Target, a lipid/polyisoprenoid-binding YceI-like domain-containing protein from Pedobacter: MKLLLTILFLLLAGLRPAGKNKSTSKWVVSENSMLTVNGSTNINRFSCVILRYPKTDTVLVSKDKTDHIALSGILNLEVKNFDCNSAMMTKQLLNTLQENRFPVLKIKFLSLKEIPSESQNSFVKGDVEITLSGVLKRFEICYQINVKRGTIELIGQQAINFSDFHLIPPQKIGRIIRAKDQLVVAFFLKMERAG

Starting binder, an 85-residue minibinder: MKTLEERIEELLEKARKGEADVKEVKELLQLLIEAEKLPIEEAKKLFEKAYKALEEAAEKDEDNAGRYNLIKIVVKNQLDWYENQ

Modelled complex:
């Protein structure tokens, strides 16, 4: 009786190990990541950039049994770090974004559909939440993703509107120059495994 | 002292050869953003040249390919804007 119960317990214990092989990894956003905001006025285009990621934010990457990839983490971008290559335009952007009240642009990663283990120029879709000037909006973004030795690179772009965040485009860039509502956010995010 | 256009062309050539470092690639982006202010007659050919060089650079320099692809987005937006003028 006791020997049979012992054998049965060992057999049941042996059937469980395979489900424990999921892994979660911690990845650090490289300071060499880049973000641009691209807009237009009635007379020209303008672009503003963040060329350095001055904080060490981390992102958790996990893969579940359904090939659904969960990306969790919050990127915090200081709005004051935008540079439009013009003191006047930079000041107008920061004023429009209400930088003195809302100094941080937040990007929260929610999900990606698929990440190939080693790949170049693969495309994935993922949901993000963007908090800008105190307003939260959710977007589905299509990324170009590259996975190489201990790095993940995401390249993407997303059209947003000032009005989506309850903002009015800058209208006093000189007497006659007014920014249009649409912006295109373009980004290159490099993530390195933390070790 | 180099003109804006002369420095951009210098950096595009380094990029095409796979010889630009990250600081130079970031400088190239900032200079192209400055060039958005130039009249179309002065700058359209420069942006056309930049797009082609960035395509070549992305193929040549794996470490900076993602950065070049970001810069191509900015350049493409400018070229599309020119086409609608």
């Amino acid at each position: 009786m006791k020997l049979l119960l012992t054998i049965l317990f060992l057999l049941l214990a042996g059937l469980r190990p395979a489900g424990k092989n999921k892994s979660t990894s911690k990845w650090v956003v490289s300071e060499n990541s880049m973000l641009t905001v691209n807009g237009s006025t009635n007379i020209n285009r303008f672009s503003c950039v963040i060329l350095r990621y001055p904080k060490t934010d981390t992102v958790l990457v996990s893969k579940d049994k359904t090939d659904h990839i969960a990306l969790s983490g919050i990127l915090n971008l200081e709005v004051k770090n935008f540079d439009c290559n013009s003191a006047m335009m930079t000041k107008q952007l920061l004023n429009t974004l209400q930088e003195n009240r809302f100094p941080v642009l937040k990007i929260k990663f929610l999900s990606l559909k698929e990440i190939p283990s080693e790949s170049q120029n693969s495309f994935v879709k993922g949901d993000v939440e963007i908090t800008l000037s105190g307003v939260l909006k959710r977007f589905e973004i299509c990324y170009q993703i590259n996975v190489k030795r201990g790095t993940i690179e995401l390249i993407g772009q997303q059209a947003i509107n000032f009005s989506d965040f309850h903002l009015i485009p800058p209208q006093k860039i000189g007497r006659i120059i007014r920014a249009k509502d649409q912006l295109v956010v373009a980004f290159f995010l490099k993530m390195e495994r933390a070790g | 002292m180099k003109t804006l256009e002369e420095r951009i062309e210098e950096l595009l050539e380094k990029a095409r050869k796979g010889e630009a470092d990250v600081k130079e690639v970031k400088e190239l982006l900032q200079l192209l953003i400055e060039a958005e202010k130039l009249p179309i007659e002065e700058a359209k050919k420069l942006f056309e040249k930049a797009y082609k060089a960035l395509e070549e650079a992305a193929e040549k320099d794996e470490d900076n390919a993602g950065r070049y692809n970001l810069i191509k987005i900015v350049v493409k937006n400018q070229l599309d804007w020119y086409e609608n003028q």

The site spans several target strands and adjoining loops. Binder helix 2 lies against target N32, M34, S47, V49, L51 and N85, while helix 4 covers M34, T36, I43 to R45 and A186 to F188. All structures and binding outcomes here are computed, not measured. Each variant is compared with the baseline, the best design up to that point.

The first variant combines L29A, E34D and G66D. Binder L29 packs on target V49, while E34 grazes target N85 and G66 grazes I155 and F188. The computed result is much weaker binding. The binder shifts, A29 no longer reaches V49, and D66 presses on I155 and F188. Lost packing and a charge against nonpolar side chains may both contribute.

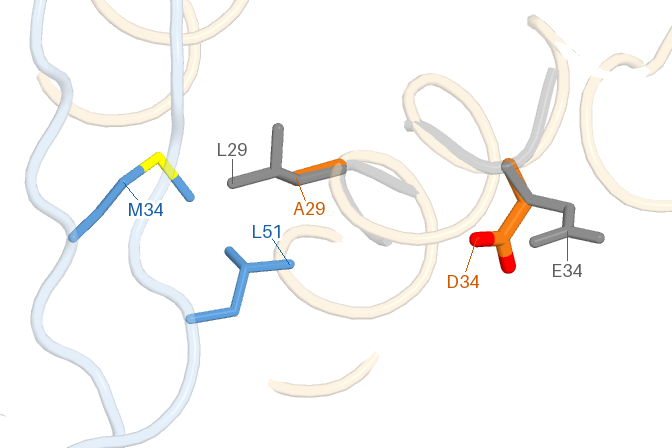
L29A and E34D near target M34 and L51, with the old binder overlaid on the new pose (old side chains gray, new ones orange, target residues blue). Throughout, dashed lines are the polar contacts of just the one model drawn; the description keeps to bonds found in a majority of the models.

K26M and I33L come next. Binder K26 hydrogen-bonds to target N32 and the L51 backbone and packs on M34 and L51; I33 rests on S47 and V49. This pair is expected to bind far less tightly. Both replacements keep the packing, but M26 makes neither hydrogen bond, suggesting that lysine's amino group matters.

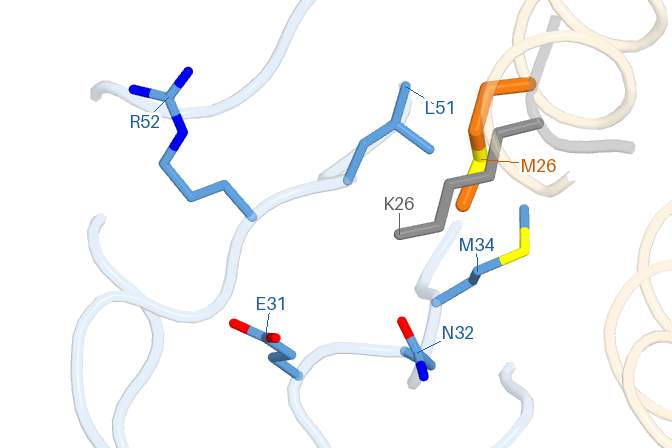
K26M with target E31, N32, M34, L51 and R52.

Another variant carries E36M, R67F and I73V. Binder E36 hydrogen-bonds to the side chain and backbone of target S47, R67 lies on M34 and F188 near K190, and I73 touches A186. Introduced into the baseline, these mutations produce a predicted loss in binding. All three new residues pack on the target, but M36 gives up the S47 bonds, which nonpolar contact may not repay.

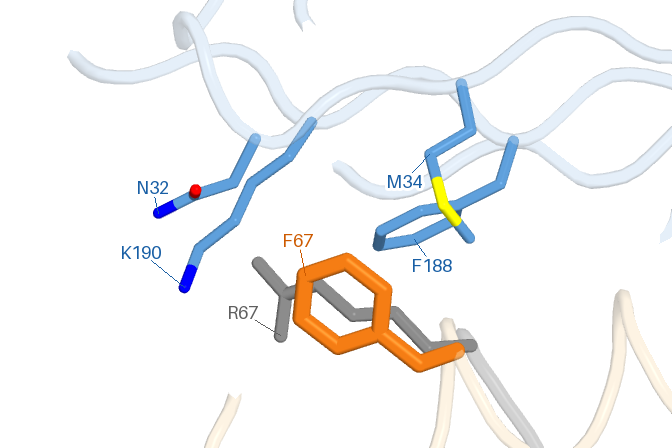
R67F with target N32, M34, F188 and K190.

Q30N and L70I alter binder Q30, which packs on target L51, and L70, which sits among M34, A186, F187 and F188. The model suggests that they weaken binding. N30 loses L51 and I70 loses M34, so a shorter side chain and an earlier branch probably fill these spaces less well.

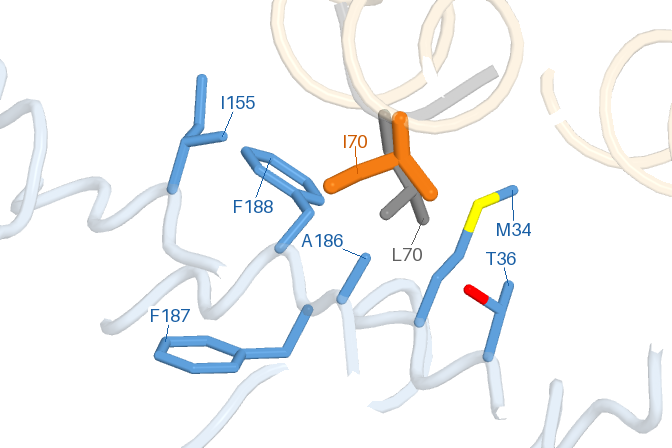
L70I with target M34, T36, I155 and A186 to F188.

E36A and G66R replace the binder's partner for target S47 and the glycine beside I155 and F188. In silico, affinity falls far below the baseline. A36 makes no lasting contact, and although R66 forms a salt bridge with target E153, it also approaches the positive K148. Binder K26 loses its original hydrogen bonds, perhaps because bulk at 66 displaces the helices.

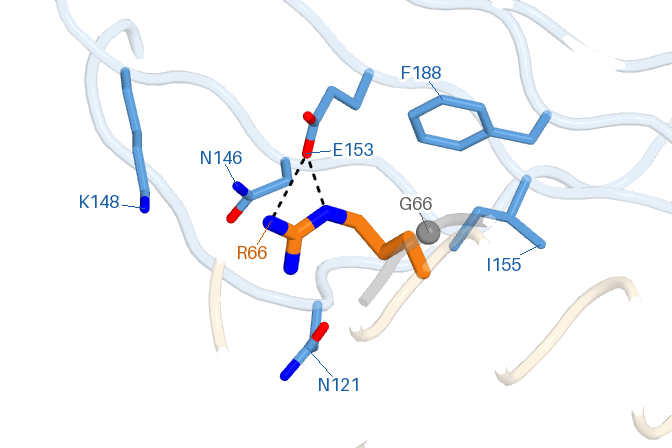
G66R with target N146, K148, E153, I155 and F188.

R67K, N69Q and V74M change binder R67, on target M34 and F188; N69, which brushes Q144 and I155; and V74, on T36. Computed binding is essentially unaltered. K67 keeps the packing and Q69 gains I155, while M74 leaves T36, so small gains and losses may cancel.

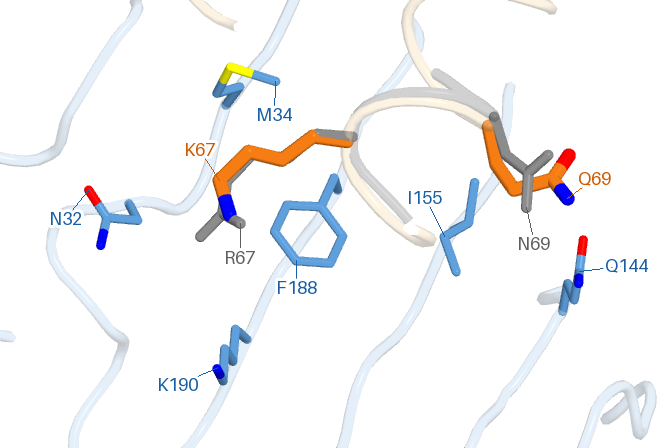
R67K and N69Q with target M34, Q144, I155, F188 and K190.

E34D, E62R and L70E involve two marginal binder residues, near target N85 and K148 respectively, and the leucine between M34 and F188. With these, the binder is expected to bind much less tightly. E70 hydrogen-bonds to the target backbone at T36 and F188, but that probably cannot offset stripping water from a carboxylate in a nonpolar patch.

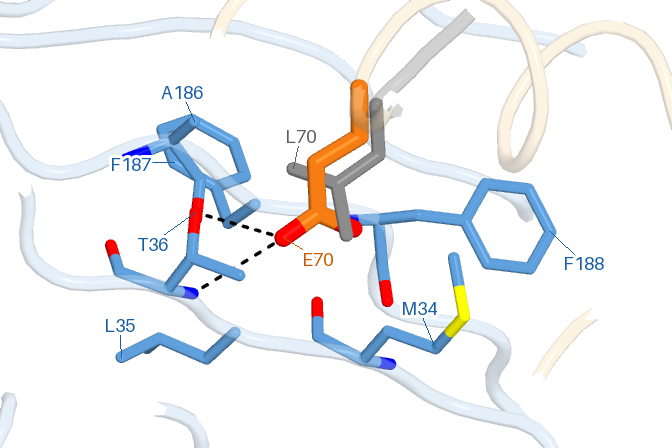
L70E with target M34 to T36 and A186 to F188.

R67E and N77E place acids where binder R67 lies near target K190 and binder N77 packs on target R45. Together they produce a predicted gain in binding and become the baseline. E67 still packs on M34 and F188, E77 forms a salt bridge with R45 and touches V184, and the backbone of binder D63 now bonds to K190. Better charge matching is the likely reason, though the two contributions are not separated.

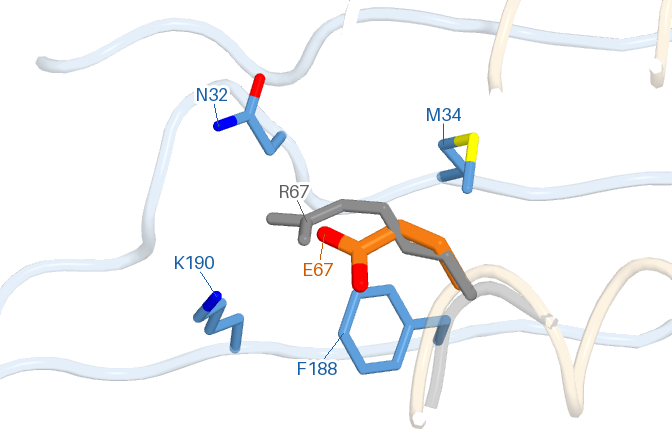
R67E with target N32, M34, F188 and K190.

E36R and K37R follow. Binder E36 holds target S47, and K37 now only skims N44, N85 and S86. Modelling suggests that binding is about unchanged. R36 retains a hydrogen bond to S47 and adds one to N44, possibly offsetting its closeness to the positive R45, while R37 has no stable partner.

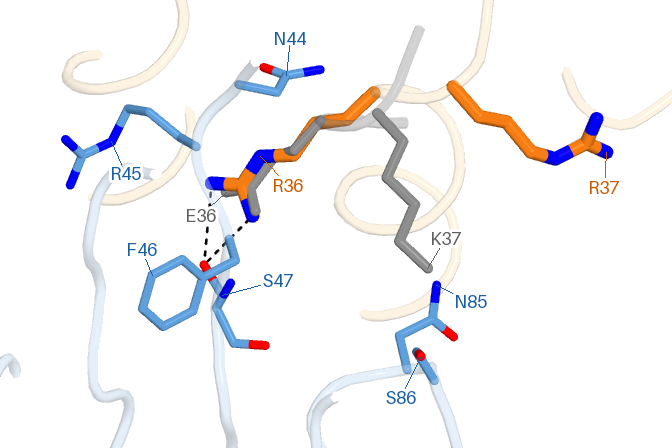
E36R and K37R with target N44 to S47, N85 and S86.

I33L, V74I and E77N affect the binder's contacts with target S47, V49 and N85, with T36, and with R45, respectively. In silico, affinity declines. L33 and I74 keep most of their packing, whereas N77 trades the salt bridge for a hydrogen bond to target Q157, plausibly a poor exchange.

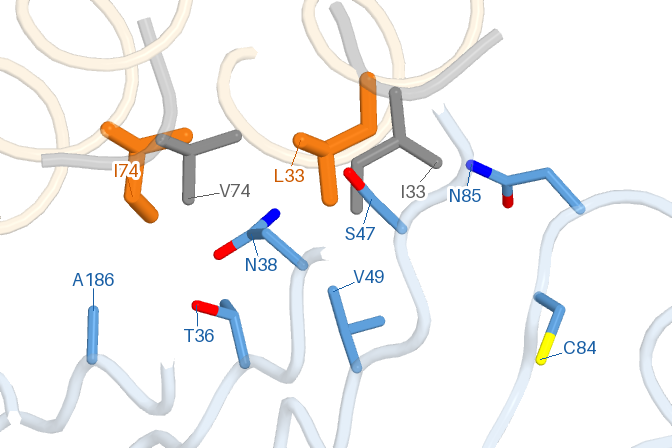
I33L and V74I with target T36, S47, V49 and N85.

K26E and E62R reverse two binder charges, on the lysine bonded to target N32 and L51 and on a loop residue grazing K148. The calculation gives much weaker binding. E26 pairs with target R52 but loses both hydrogen bonds, and R62 remains peripheral. The new salt bridge seems no substitute for lysine's contacts.

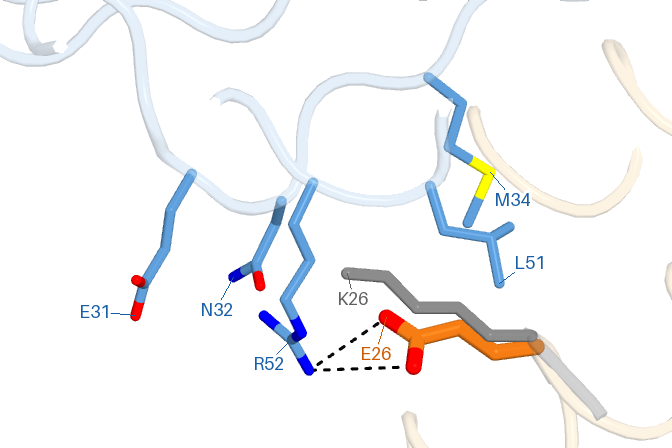
K26E with target E31, N32, M34, L51 and R52.

L29I, E67Q and L70E modify binder L29, now loosely against target V49 and its neighbours, and both residues that bridge M34 and F188. This variant is expected to bind far less tightly. No reliable complex emerges, so contacts cannot explain the result, although the earlier L70E variant also fared poorly.

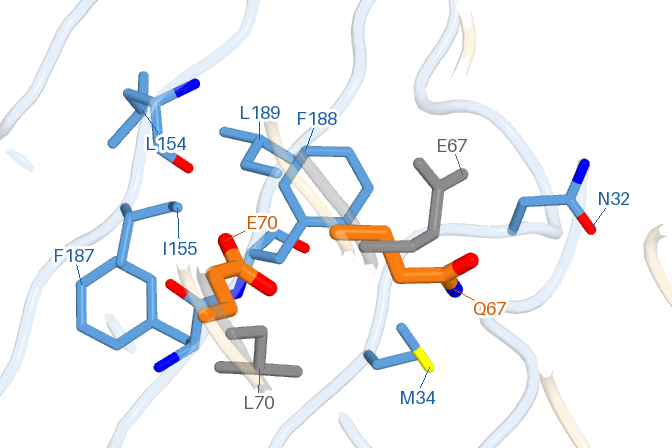
L70E and E67Q overlaid on the baseline pose, near target M34, I155, F187 and F188.

L29H, E36H and E67M replace the binder residues facing target V49, S47, and M34 with F188, respectively. Added to the baseline, they produce a large predicted loss. H29 packs on M34, H36 touches R45 without bonding to S47, and M67 packs as before. Binder K26 also loses its packing, so helix 2 is probably less well seated.

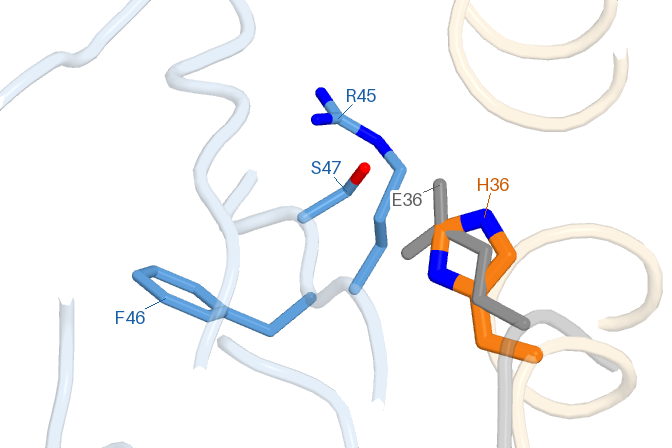
E36H with target R45, F46 and S47.

G66P, E67I and E77N change the binder glycine near target I155 and F188, the glutamate on M34 and F188, and the partner of R45. They are predicted to weaken binding sharply. All three new residues touch the target, but the R45 salt bridge and binder D63's bond to K190 vanish. Proline may also distort helix 4.

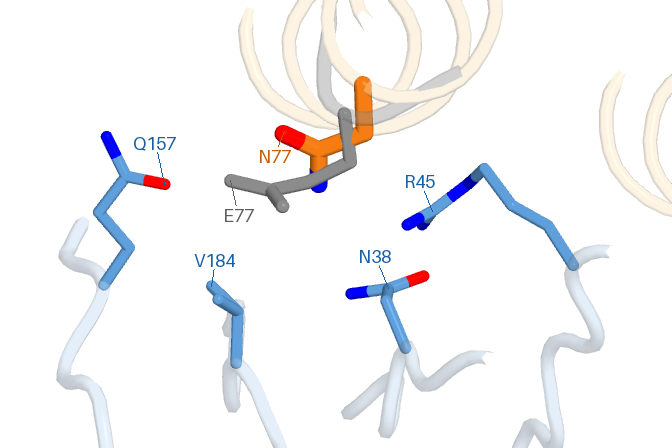
E77N with target N38, R45, Q157 and V184.

I73H and Q78W enlarge binder I73, which packs on target Q157 and A186, and Q78, which rests on R45. In silico, affinity drops below the baseline. H73 bonds to Q157 but leaves A186. W78 lies on R45 while binder E77 loses its packing there, which may reflect crowding.

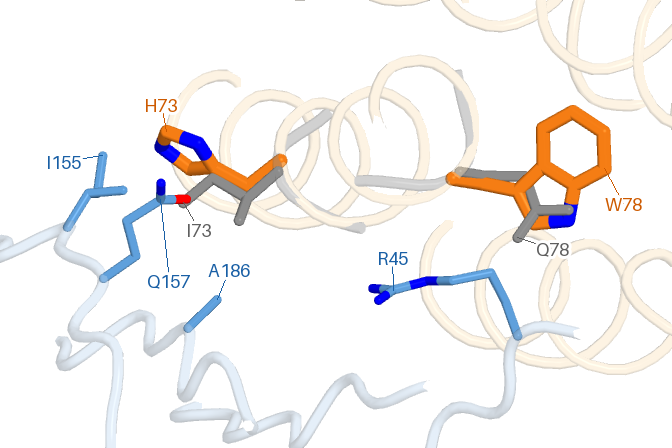
I73H and Q78W with target R45, I155, Q157 and A186.

K26E, D63S and L70M alter the binder's hydrogen bonds to target N32 and L51, its backbone bond to K190, and its packing between M34 and F188. Computed binding is weaker. E26 again pairs with R52 in place of lysine's bonds, and S63 disengages. M70 extends its packing to L35 and T36, so it may be tolerated, but its own effect is unresolved.

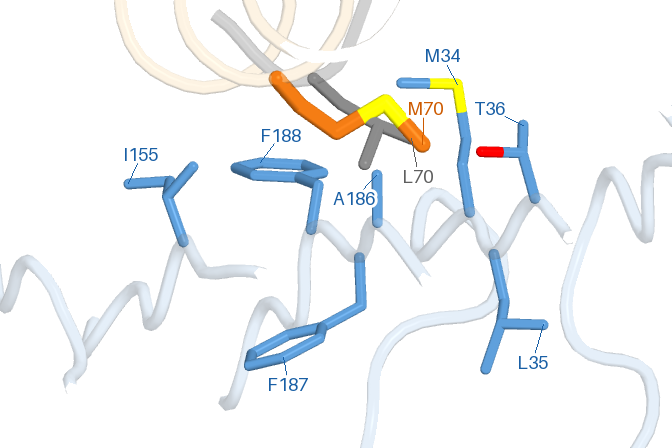
L70M with target M34 to T36, I155 and A186 to F188.

R16M, Q30M and I33V combine a binder position outside the interface with Q30, on target L51, and I33, on S47, V49 and N85. With these, the binder is expected to bind more tightly, and all three enter the baseline. M30 spreads across V49, L51, D83 and N85, V33 keeps only S47, and M16 stays clear of the target. Methionine plausibly fills space that the smaller valine frees, though no mutation is isolated.

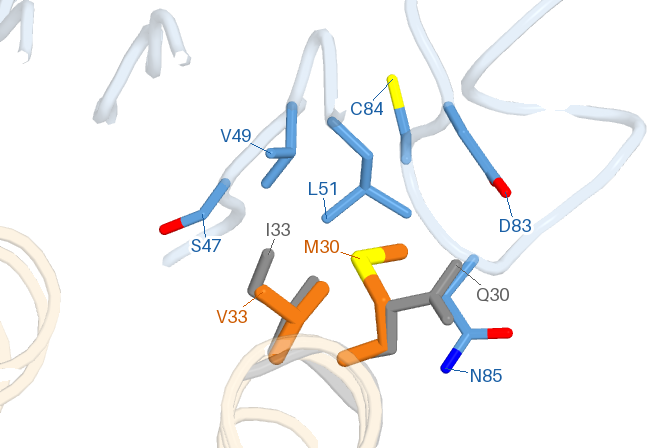
Q30M and I33V with target S47, V49, L51, D83 and N85.

L29M, D63W and G66R change binder L29, on target V49; D63, bonded to K190; and G66, close to I155 and F188. In the baseline, they produce a large predicted loss. The model finds no dependable arrangement, leaving the cause open, though added bulk at 63 and 66 could obstruct the approach.

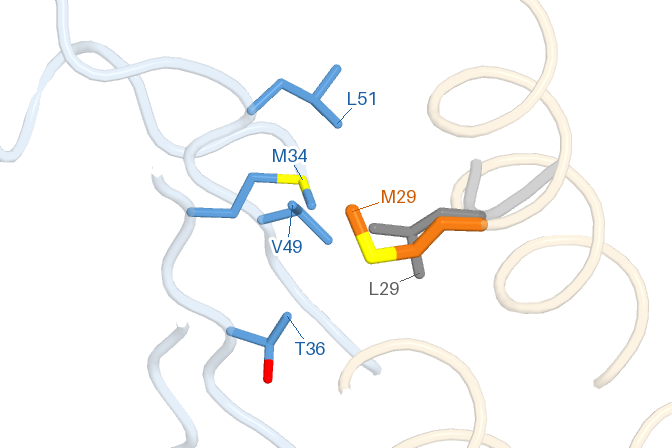
L29M overlaid on the baseline pose, with target M34, T36, V49 and L51.

The best design carries R16M, Q30M, I33V, R67E and N77E. It is predicted to bind better than the start, with a confidently modelled interface in which binder E67 also forms a salt bridge with target K190.

Final binder: MKTLEERIEELLEKAMKGEADVKEVKELLMLLVEAEKLPIEEAKKLFEKAYKALEEAAEKDEDNAGEYNLIKIVVKEQLDWYENQ

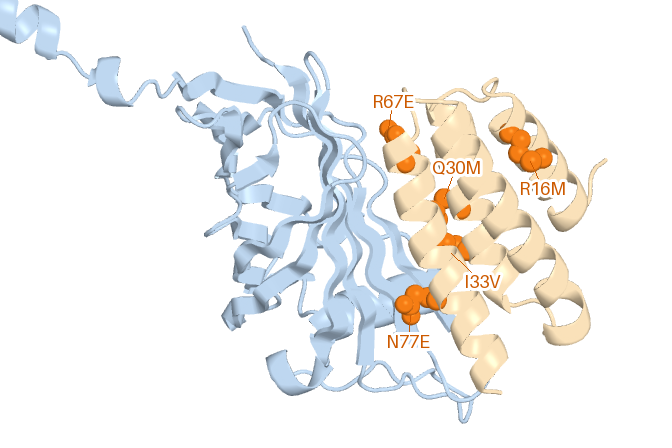
The final complex, with the target pale blue, the binder pale orange and the changed side chains as orange spheres.

The predictions favor nonpolar packing flanked by matched polar contacts. On binder helix 2, they favor lysine at 26 for target N32 and the L51 backbone, leucine at 29 on V49, methionine at 30 with valine at 33, and a side chain at 36 that hydrogen-bonds to S47, either glutamate or arginine. On helix 4, they favor glycine at 66, leucine at 70 between target M34 and F188, isoleucine at 73 on A186, and glutamates at 67 and 77 facing K190 and R45. Binder V74 on target T36 and W81 on I43 to R45 complete the interface, although W81 is untested.

Because every variant combines mutations, these preferences are inferences. The predictions argue against a charge at binder position 70, any side chain at 66, replacing K26 or L29, and giving up the bonds to target S47 or R45, even in exchange for new contacts nearby.